Scientist: Much of this site is the backbone edge of a strand and a patch of greasy side chains, with polar groups around the rim. How does a binder satisfy those hydrogen-bonding groups while covering the grease? The target is a nitrilase-related carbon-nitrogen hydrolase from Actinomycetes, and the binder is a 78-residue minibinder.

Target: MGENLVVAAVQPRVLDGDVEANVASHAESIISADARLVVFPELSLTGYRVDAEPVDLAGDAVAELVRACAATRSVALAGAPVETPGGRFIAMVRVDAAGVTVAYRKTF

Starting binder: SEYIIPIKFIDEGEDDISFNMELILEYDDGKYEVKEIKDIDSEALESASEDIKKFFKEAIKNILEFLETNPDFKLKEN

Co-folded model of the target and the binder:
Amino acid sequence: MGENLVVAAVQPRVLDGDVEANVASHAESIISADARLVVFPELSLTGYRVDAEPVDLAGDAVAELVRACAATRSVALAGAPVETPGGRFIAMVRVDAAGVTVAYRKTF
Amino acid sequence: SEYIIPIKFIDEGEDDISFNMELILEYDDGKYEVKEIKDIDSEALESASEDIKKFFKEAIKNILEFLETNPDFKLKEN
Repeated sequence: MGENLVVAAVQPRVLDGDVEANVASHAESIISADARLVVFPELSLTGYRVDAEPVDLAGDAVAELVRACAATRSVALAGAPVETPGGRFIAMVRVDAAGVTVAYRKTF
Repeated sequence: SEYIIPIKFIDEGEDDISFNMELILEYDDGKYEVKEIKDIDSEALESASEDIKKFFKEAIKNILEFLETNPDFKLKEN
């Protein structure tokens, strides 16, 4: 078997409003799956509260995710509200060893 | 071009349920389309709860959207 791409889709146990705990559990799932792409559901980082504080993609709160992706050489896709100068929206964010960016916005 | 993608679905609920699938994609000119989904444990997905089926369908949608909007991430042959 040559080089196979392994994708893991993970439905985590999410704690509403507890970004630190959710980041920790997402990081554990990234390590455990050891897949090239790990996909979490919409709003997985904050829980099902669209009024939750936007997640700072450059901040310390998500650094553990970056480290987990670096350790496994994987990319993760997770859900969060984000804020930009143009407004707040629900996004899927891309996490890899280089950091966290918006992968795409949820569209209607 | 045709891609065969092993995908593992993991529900981190009380029992930590997982099952394996193959996602068969057609790639043409920057777009991915699902050609077939092969359930290696096909009775597992068909007997799964509606919540699990919903998450699986959403995961596939998110994977396709990610691949189309993030072309630097390559599925095939490193």

Colleague: The binder's first strand pairs with the target's from V7 to Q11, while its second helix covers target V39, P41, L37 and V75. However plausible they seem, all structures and binding effects here are computed, not measured. Each mutant is compared with the template, the best design so far.

Scientist: Does E65Q/N70E show enhanced affinity over the starting template?

Colleague: No, predicted affinity is comparable. Binder position 65 rests against target Y104 either way. Loop position 70 trades a hydrogen bond with target R94 for a salt bridge, with no net benefit.

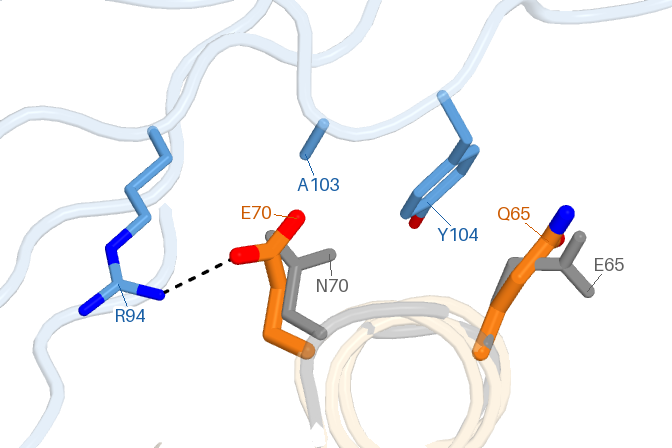
N70E and E65Q near target R94 and Y104, with old side chains gray, new ones orange and target residues blue. Each close-up shows one of several predicted models, with close polar atoms joined by dashes; the text goes by what most predictions agree on, which may be fewer bonds.

Scientist: What's the verdict on I7V/G13L/N62L?

Colleague: Neutral, with predicted binding about unchanged. Binder V7 still meets target V7, and L13 reaches target Q11 and R13. L62 exchanges hydrogen bonds to target Y104 for nonpolar contact with V39, P41 and M92. Binder D72 loses its salt bridge to target R94, so gains and losses may cancel.

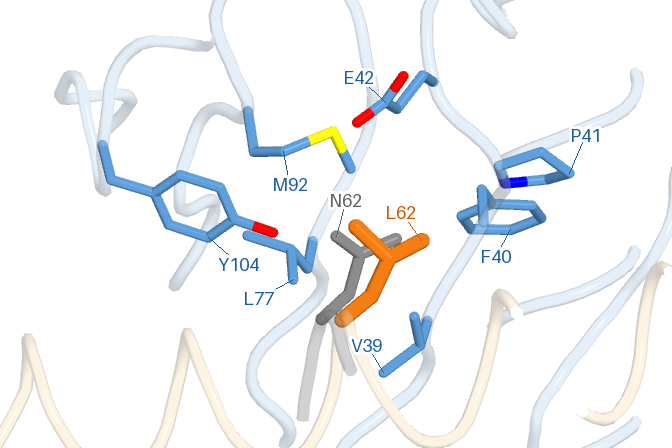
N62L among target V39, P41, M92 and Y104.

Scientist: What would you expect from D11N/G13S/E26D?

Colleague: Expect roughly unchanged binding. Binder N11 hydrogen-bonds to target Q11, which aspartate only grazed, and S13 leans on target R13. Binder E12 loses contact with target P12, and position 26 stays out of the interface.

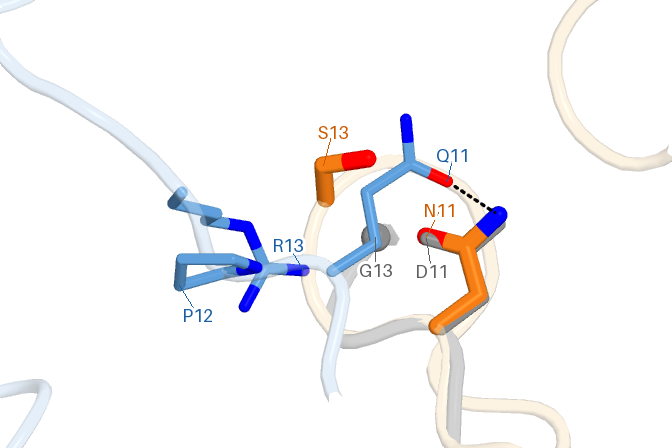
G13S and D11N beside target Q11, P12 and R13.

Scientist: With P6V/F9L/F73V, does the binder hold on any differently?

Colleague: Yes, its predicted hold is far weaker. The pose shifts: binder K8 loses its backbone bonds to target V7 and A9, and L9 pairs with target L5. Binder V73 keeps only target R36 of the phenylalanine's partners. The slipped strand pairing probably matters, but no single swap can be blamed.

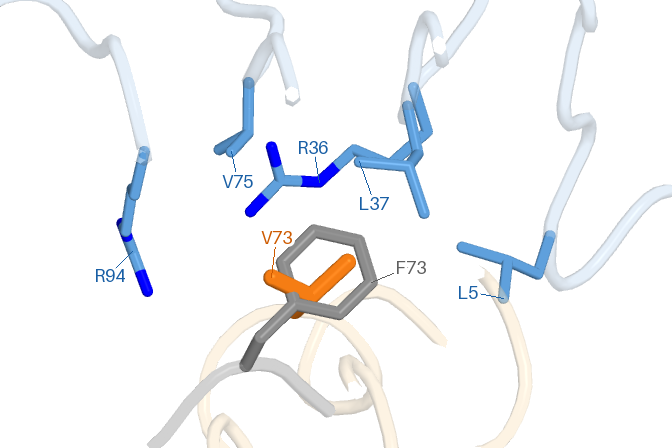
F73V near target R36, L37 and V75.

Scientist: Classify D11S as affinity-enhancing, affinity-reducing or neutral.

Colleague: Neutral, as modelled. The serine hydrogen-bonds to target Q11, as does binder D51 now. Such bonds may do little more than replace bonds to water.

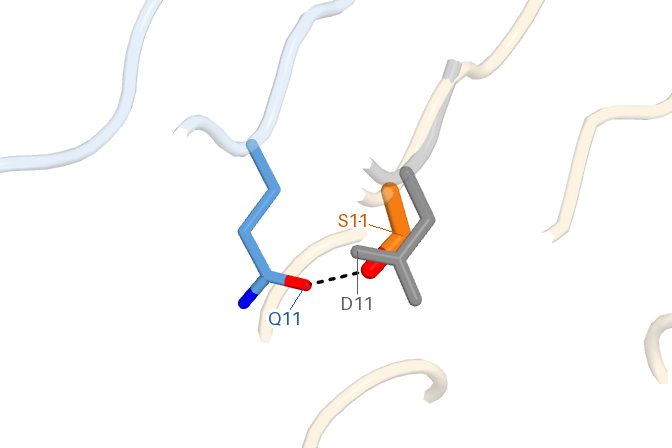
D11S beside target Q11.

Scientist: Does I7V/D11S/F73V show enhanced affinity?

Colleague: Yes, predicted affinity is enhanced, and this becomes the template. Binder S11 bonds to target Q11, while both valines touch the target more lightly than their predecessors. Binder K8 now lies against target A8 and hydrogen-bonds to the backbone of A33 and D34. Perhaps less bulk lets the strand settle differently, though the swaps share the credit.

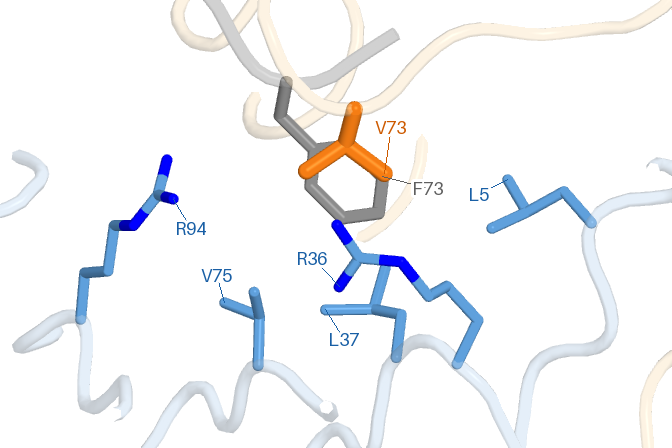
F73V among target L5, R36, L37 and V75.

Scientist: What's the verdict on the reversal V7I?

Colleague: Unfavourable, with weaker predicted binding. Either residue only brushes target V7 and A9, but with isoleucine, binder K8 loses target A8 and D34. In this template, the extra carbon seems to disturb the neighbouring lysine.

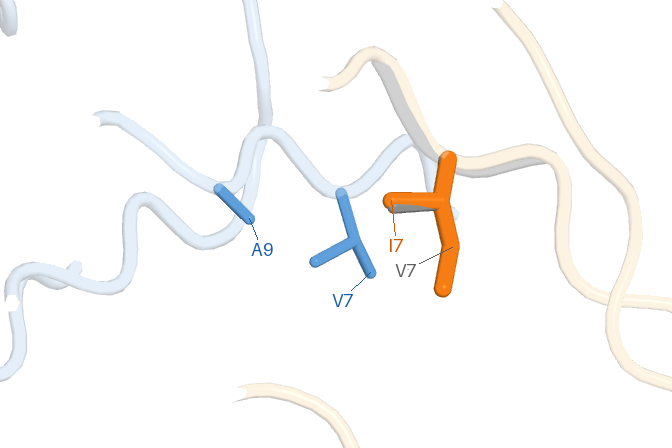
V7I facing target V7 and A9.

Scientist: What would you expect from E12D?

Colleague: Expect weaker binding, likely. This loop residue keeps its charge and its backbone pairing with target Q11, while binder K8 loses its bond to target D34. The local contacts don't explain why shortening it hurts.

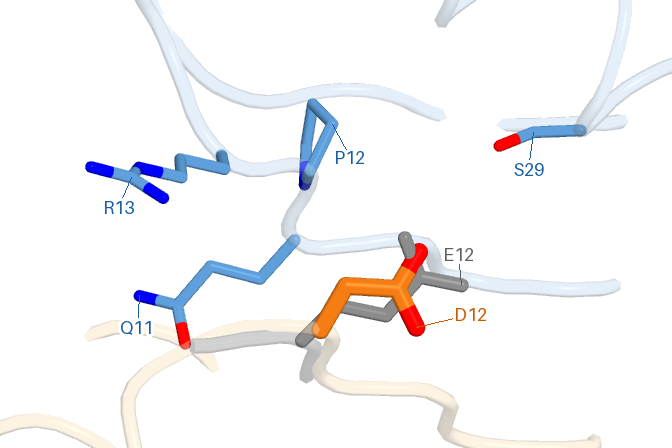
E12D near target Q11, P12, R13 and S29.

Scientist: Does F66T change the binder's hold?

Colleague: Not really; the prediction is much as before. The helix's phenylalanine covers target L37, V75 and L77, whereas threonine reaches only L37. Binder V73 picks up target L37 and V75, which may compensate. The template keeps F66.

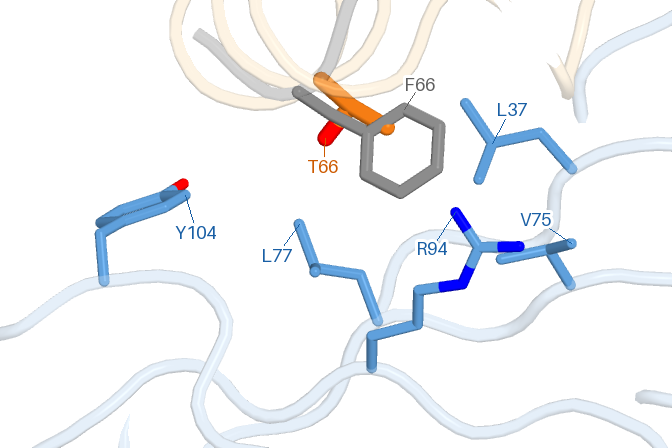
F66T facing target L37, V75 and L77.

Scientist: How would you classify K8Y/S11L/F55M?

Colleague: Affinity-reducing, by prediction. The pose shifts, with binder Y8 pairing with target L5 and V7 instead of V7 and A9. Tyrosine lacks lysine's bonds to target A33 and D34, and leucine cannot reproduce serine's bond to Q11. Binder M55 misses target F40 and P41, which phenylalanine covered. Any of these could contribute.

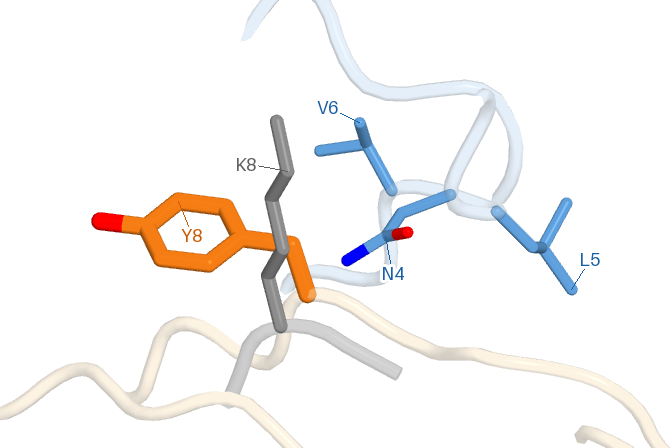
K8Y near target N4, L5 and V6, with the old binder laid onto the new pose.

Scientist: Does S11N/N70E/V73F improve affinity over the template?

Colleague: No, computed affinity is diminished. Binder E70 forms a salt bridge with target R94, and F73 regains L37 and fuller contact with R36 and V75. But N11 hardly reaches target Q11, and binder K8 loses target A8, A33 and D34. Those losses along the strand may outweigh the gains.

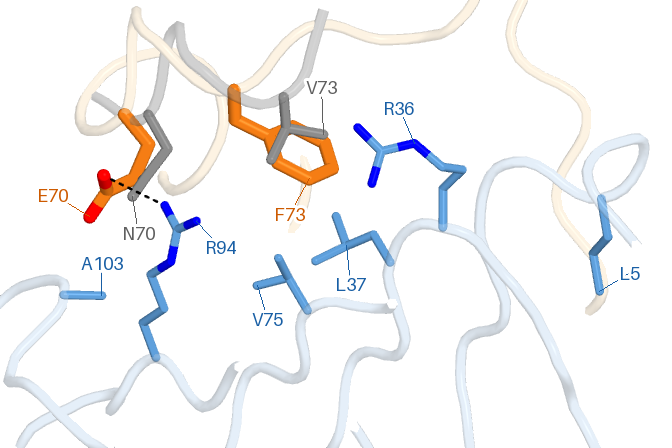
V73F and N70E near target R36, L37, V75 and R94.

Scientist: What's the verdict on G13L/E65K?

Colleague: Favourable: predicted binding improves, and both swaps enter the template. Binder L13 lies against target Q11, where glycine made no lasting contact, and neighbouring E12 gains target P12 and a backbone bond to R13. K65 rests on target Y104 as glutamate did. A better-seated loop may help, though the charge reversal could too. Binder K8 again loses target A8 and D34, so those contacts alone don't decide outcomes.

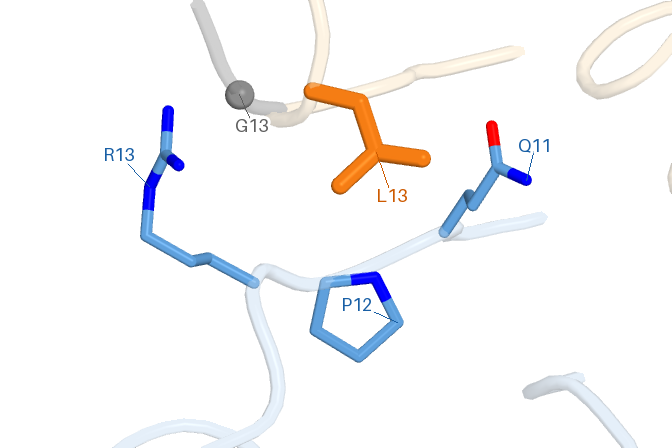
G13L beside target Q11, P12 and R13.

Scientist: What would you expect from N62L alone?

Colleague: Expect stronger binding, probably, and it joins the template. Leucine gives up asparagine's hydrogen bond to target Y104, but keeps touching V39 and Y104 and adds M92. A nonpolar side chain plausibly suits that greasy patch. The earlier mutant combining it with I7V/G13L was neutral, so context seems to matter.

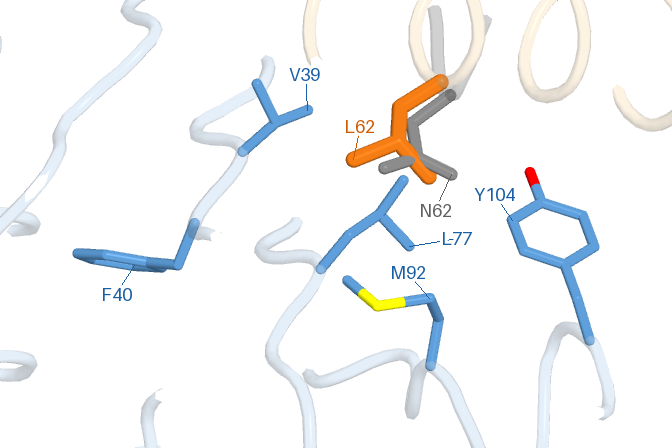
N62L among target V39, M92 and Y104.

Scientist: With L13S, does the binder hold on differently?

Colleague: Yes, it is predicted to lose some hold. Serine hydrogen-bonds to target Q11 but gives up leucine's packing against Q11 and R13, and binder D51 loses its bond to Q11. Covering the carbon stems of those polar side chains appears worth more here than the new bond.

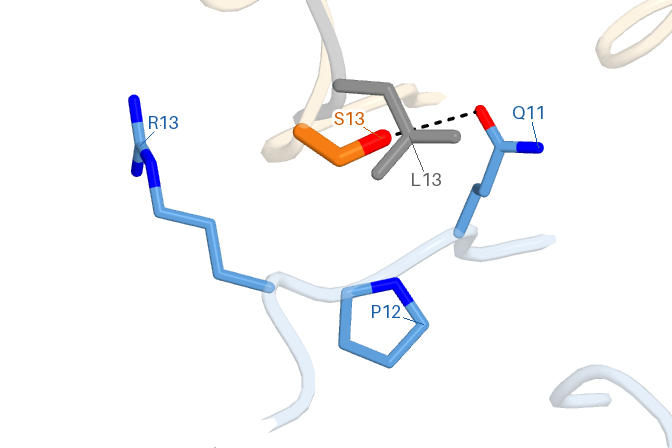
L13S beside target Q11 and R13.

Scientist: Classify A59R/K76D.

Colleague: Strongly affinity-reducing, as modelled. The helix's small A59 just grazes target A9 and V39. Arginine pushes in among those, F40 and P41, and makes new hydrogen bonds, but the pose shifts and binder I5 loses target L5 and V7. Binder D76 drops lysine's contact with target N4. I suspect bulk and charge at 59, though that swap isn't isolated.

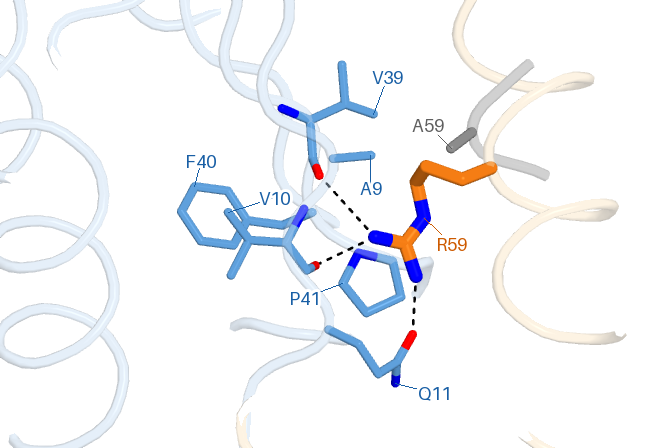
A59R among target A9, V10, Q11, V39, F40 and P41.

Scientist: Does E12R/F55H show enhanced affinity?

Colleague: No, predicted affinity is greatly diminished. Binder R12 keeps glutamate's contacts but puts positive charge near target R13. The smaller, more polar H55 loses target A9 and F40, and binder E58 loses target P41 and E42. Charge repulsion, poorer nonpolar cover or both could be responsible.

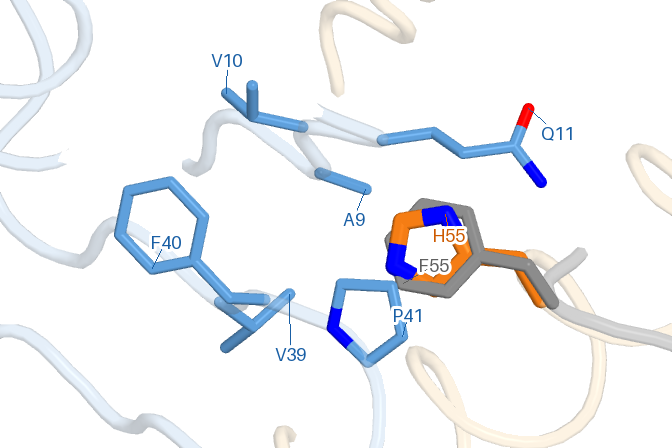
F55H facing target A9, V10, Q11, F40 and P41.

Scientist: Which design comes out best overall?

Colleague: The one carrying I7V/D11S/G13L/N62L/E65K/F73V. It is predicted to bind far better than the start, with a confidently modelled interface.

Final binder: SEYIIPVKFISELEDDISFNMELILEYDDGKYEVKEIKDIDSEALESASEDIKKFFKEAIKLILKFLETNPDVKLKEN

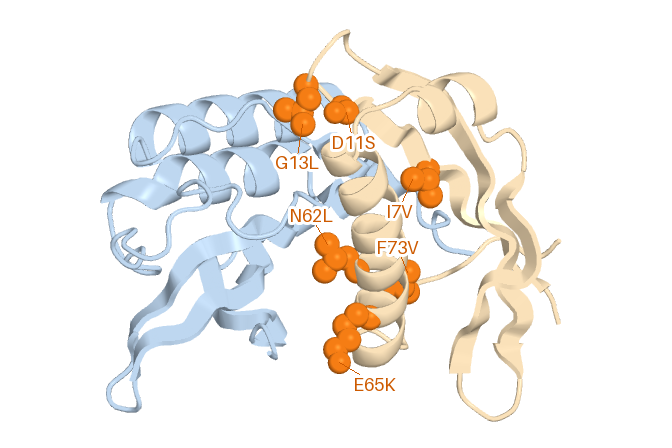
The final complex, target pale blue and binder pale orange, with side chains that differ from the start as orange spheres.

Scientist: So what does this target want from a binder?

Colleague: The predictions favour a strand held in register, with binder P6, K8, I10 and E12 pairing their backbones with target V7, A9 and Q11. Along it, they prefer valine to isoleucine at 7, glutamate to aspartate at 12, and leucine to serine at 13. The best design also has K8 reaching the backbone of target A33 and D34, a small polar S11 and a compact V73, though none is shown to help alone.

On the helix, they favour nonpolar cover: L62 against target V39, M92 and Y104 and, less certainly, F55 over target A9, F40 and P41 with a small residue at 59. Position 66 tolerates less bulk.

They argue against combinations that shift the pose, and raise suspicion of a large charged residue at 59, positive charge at 12 or a polar ring at 55. An added hydrogen bond or salt bridge is no guarantee of better predicted binding here, especially when it costs packing or strand pairing.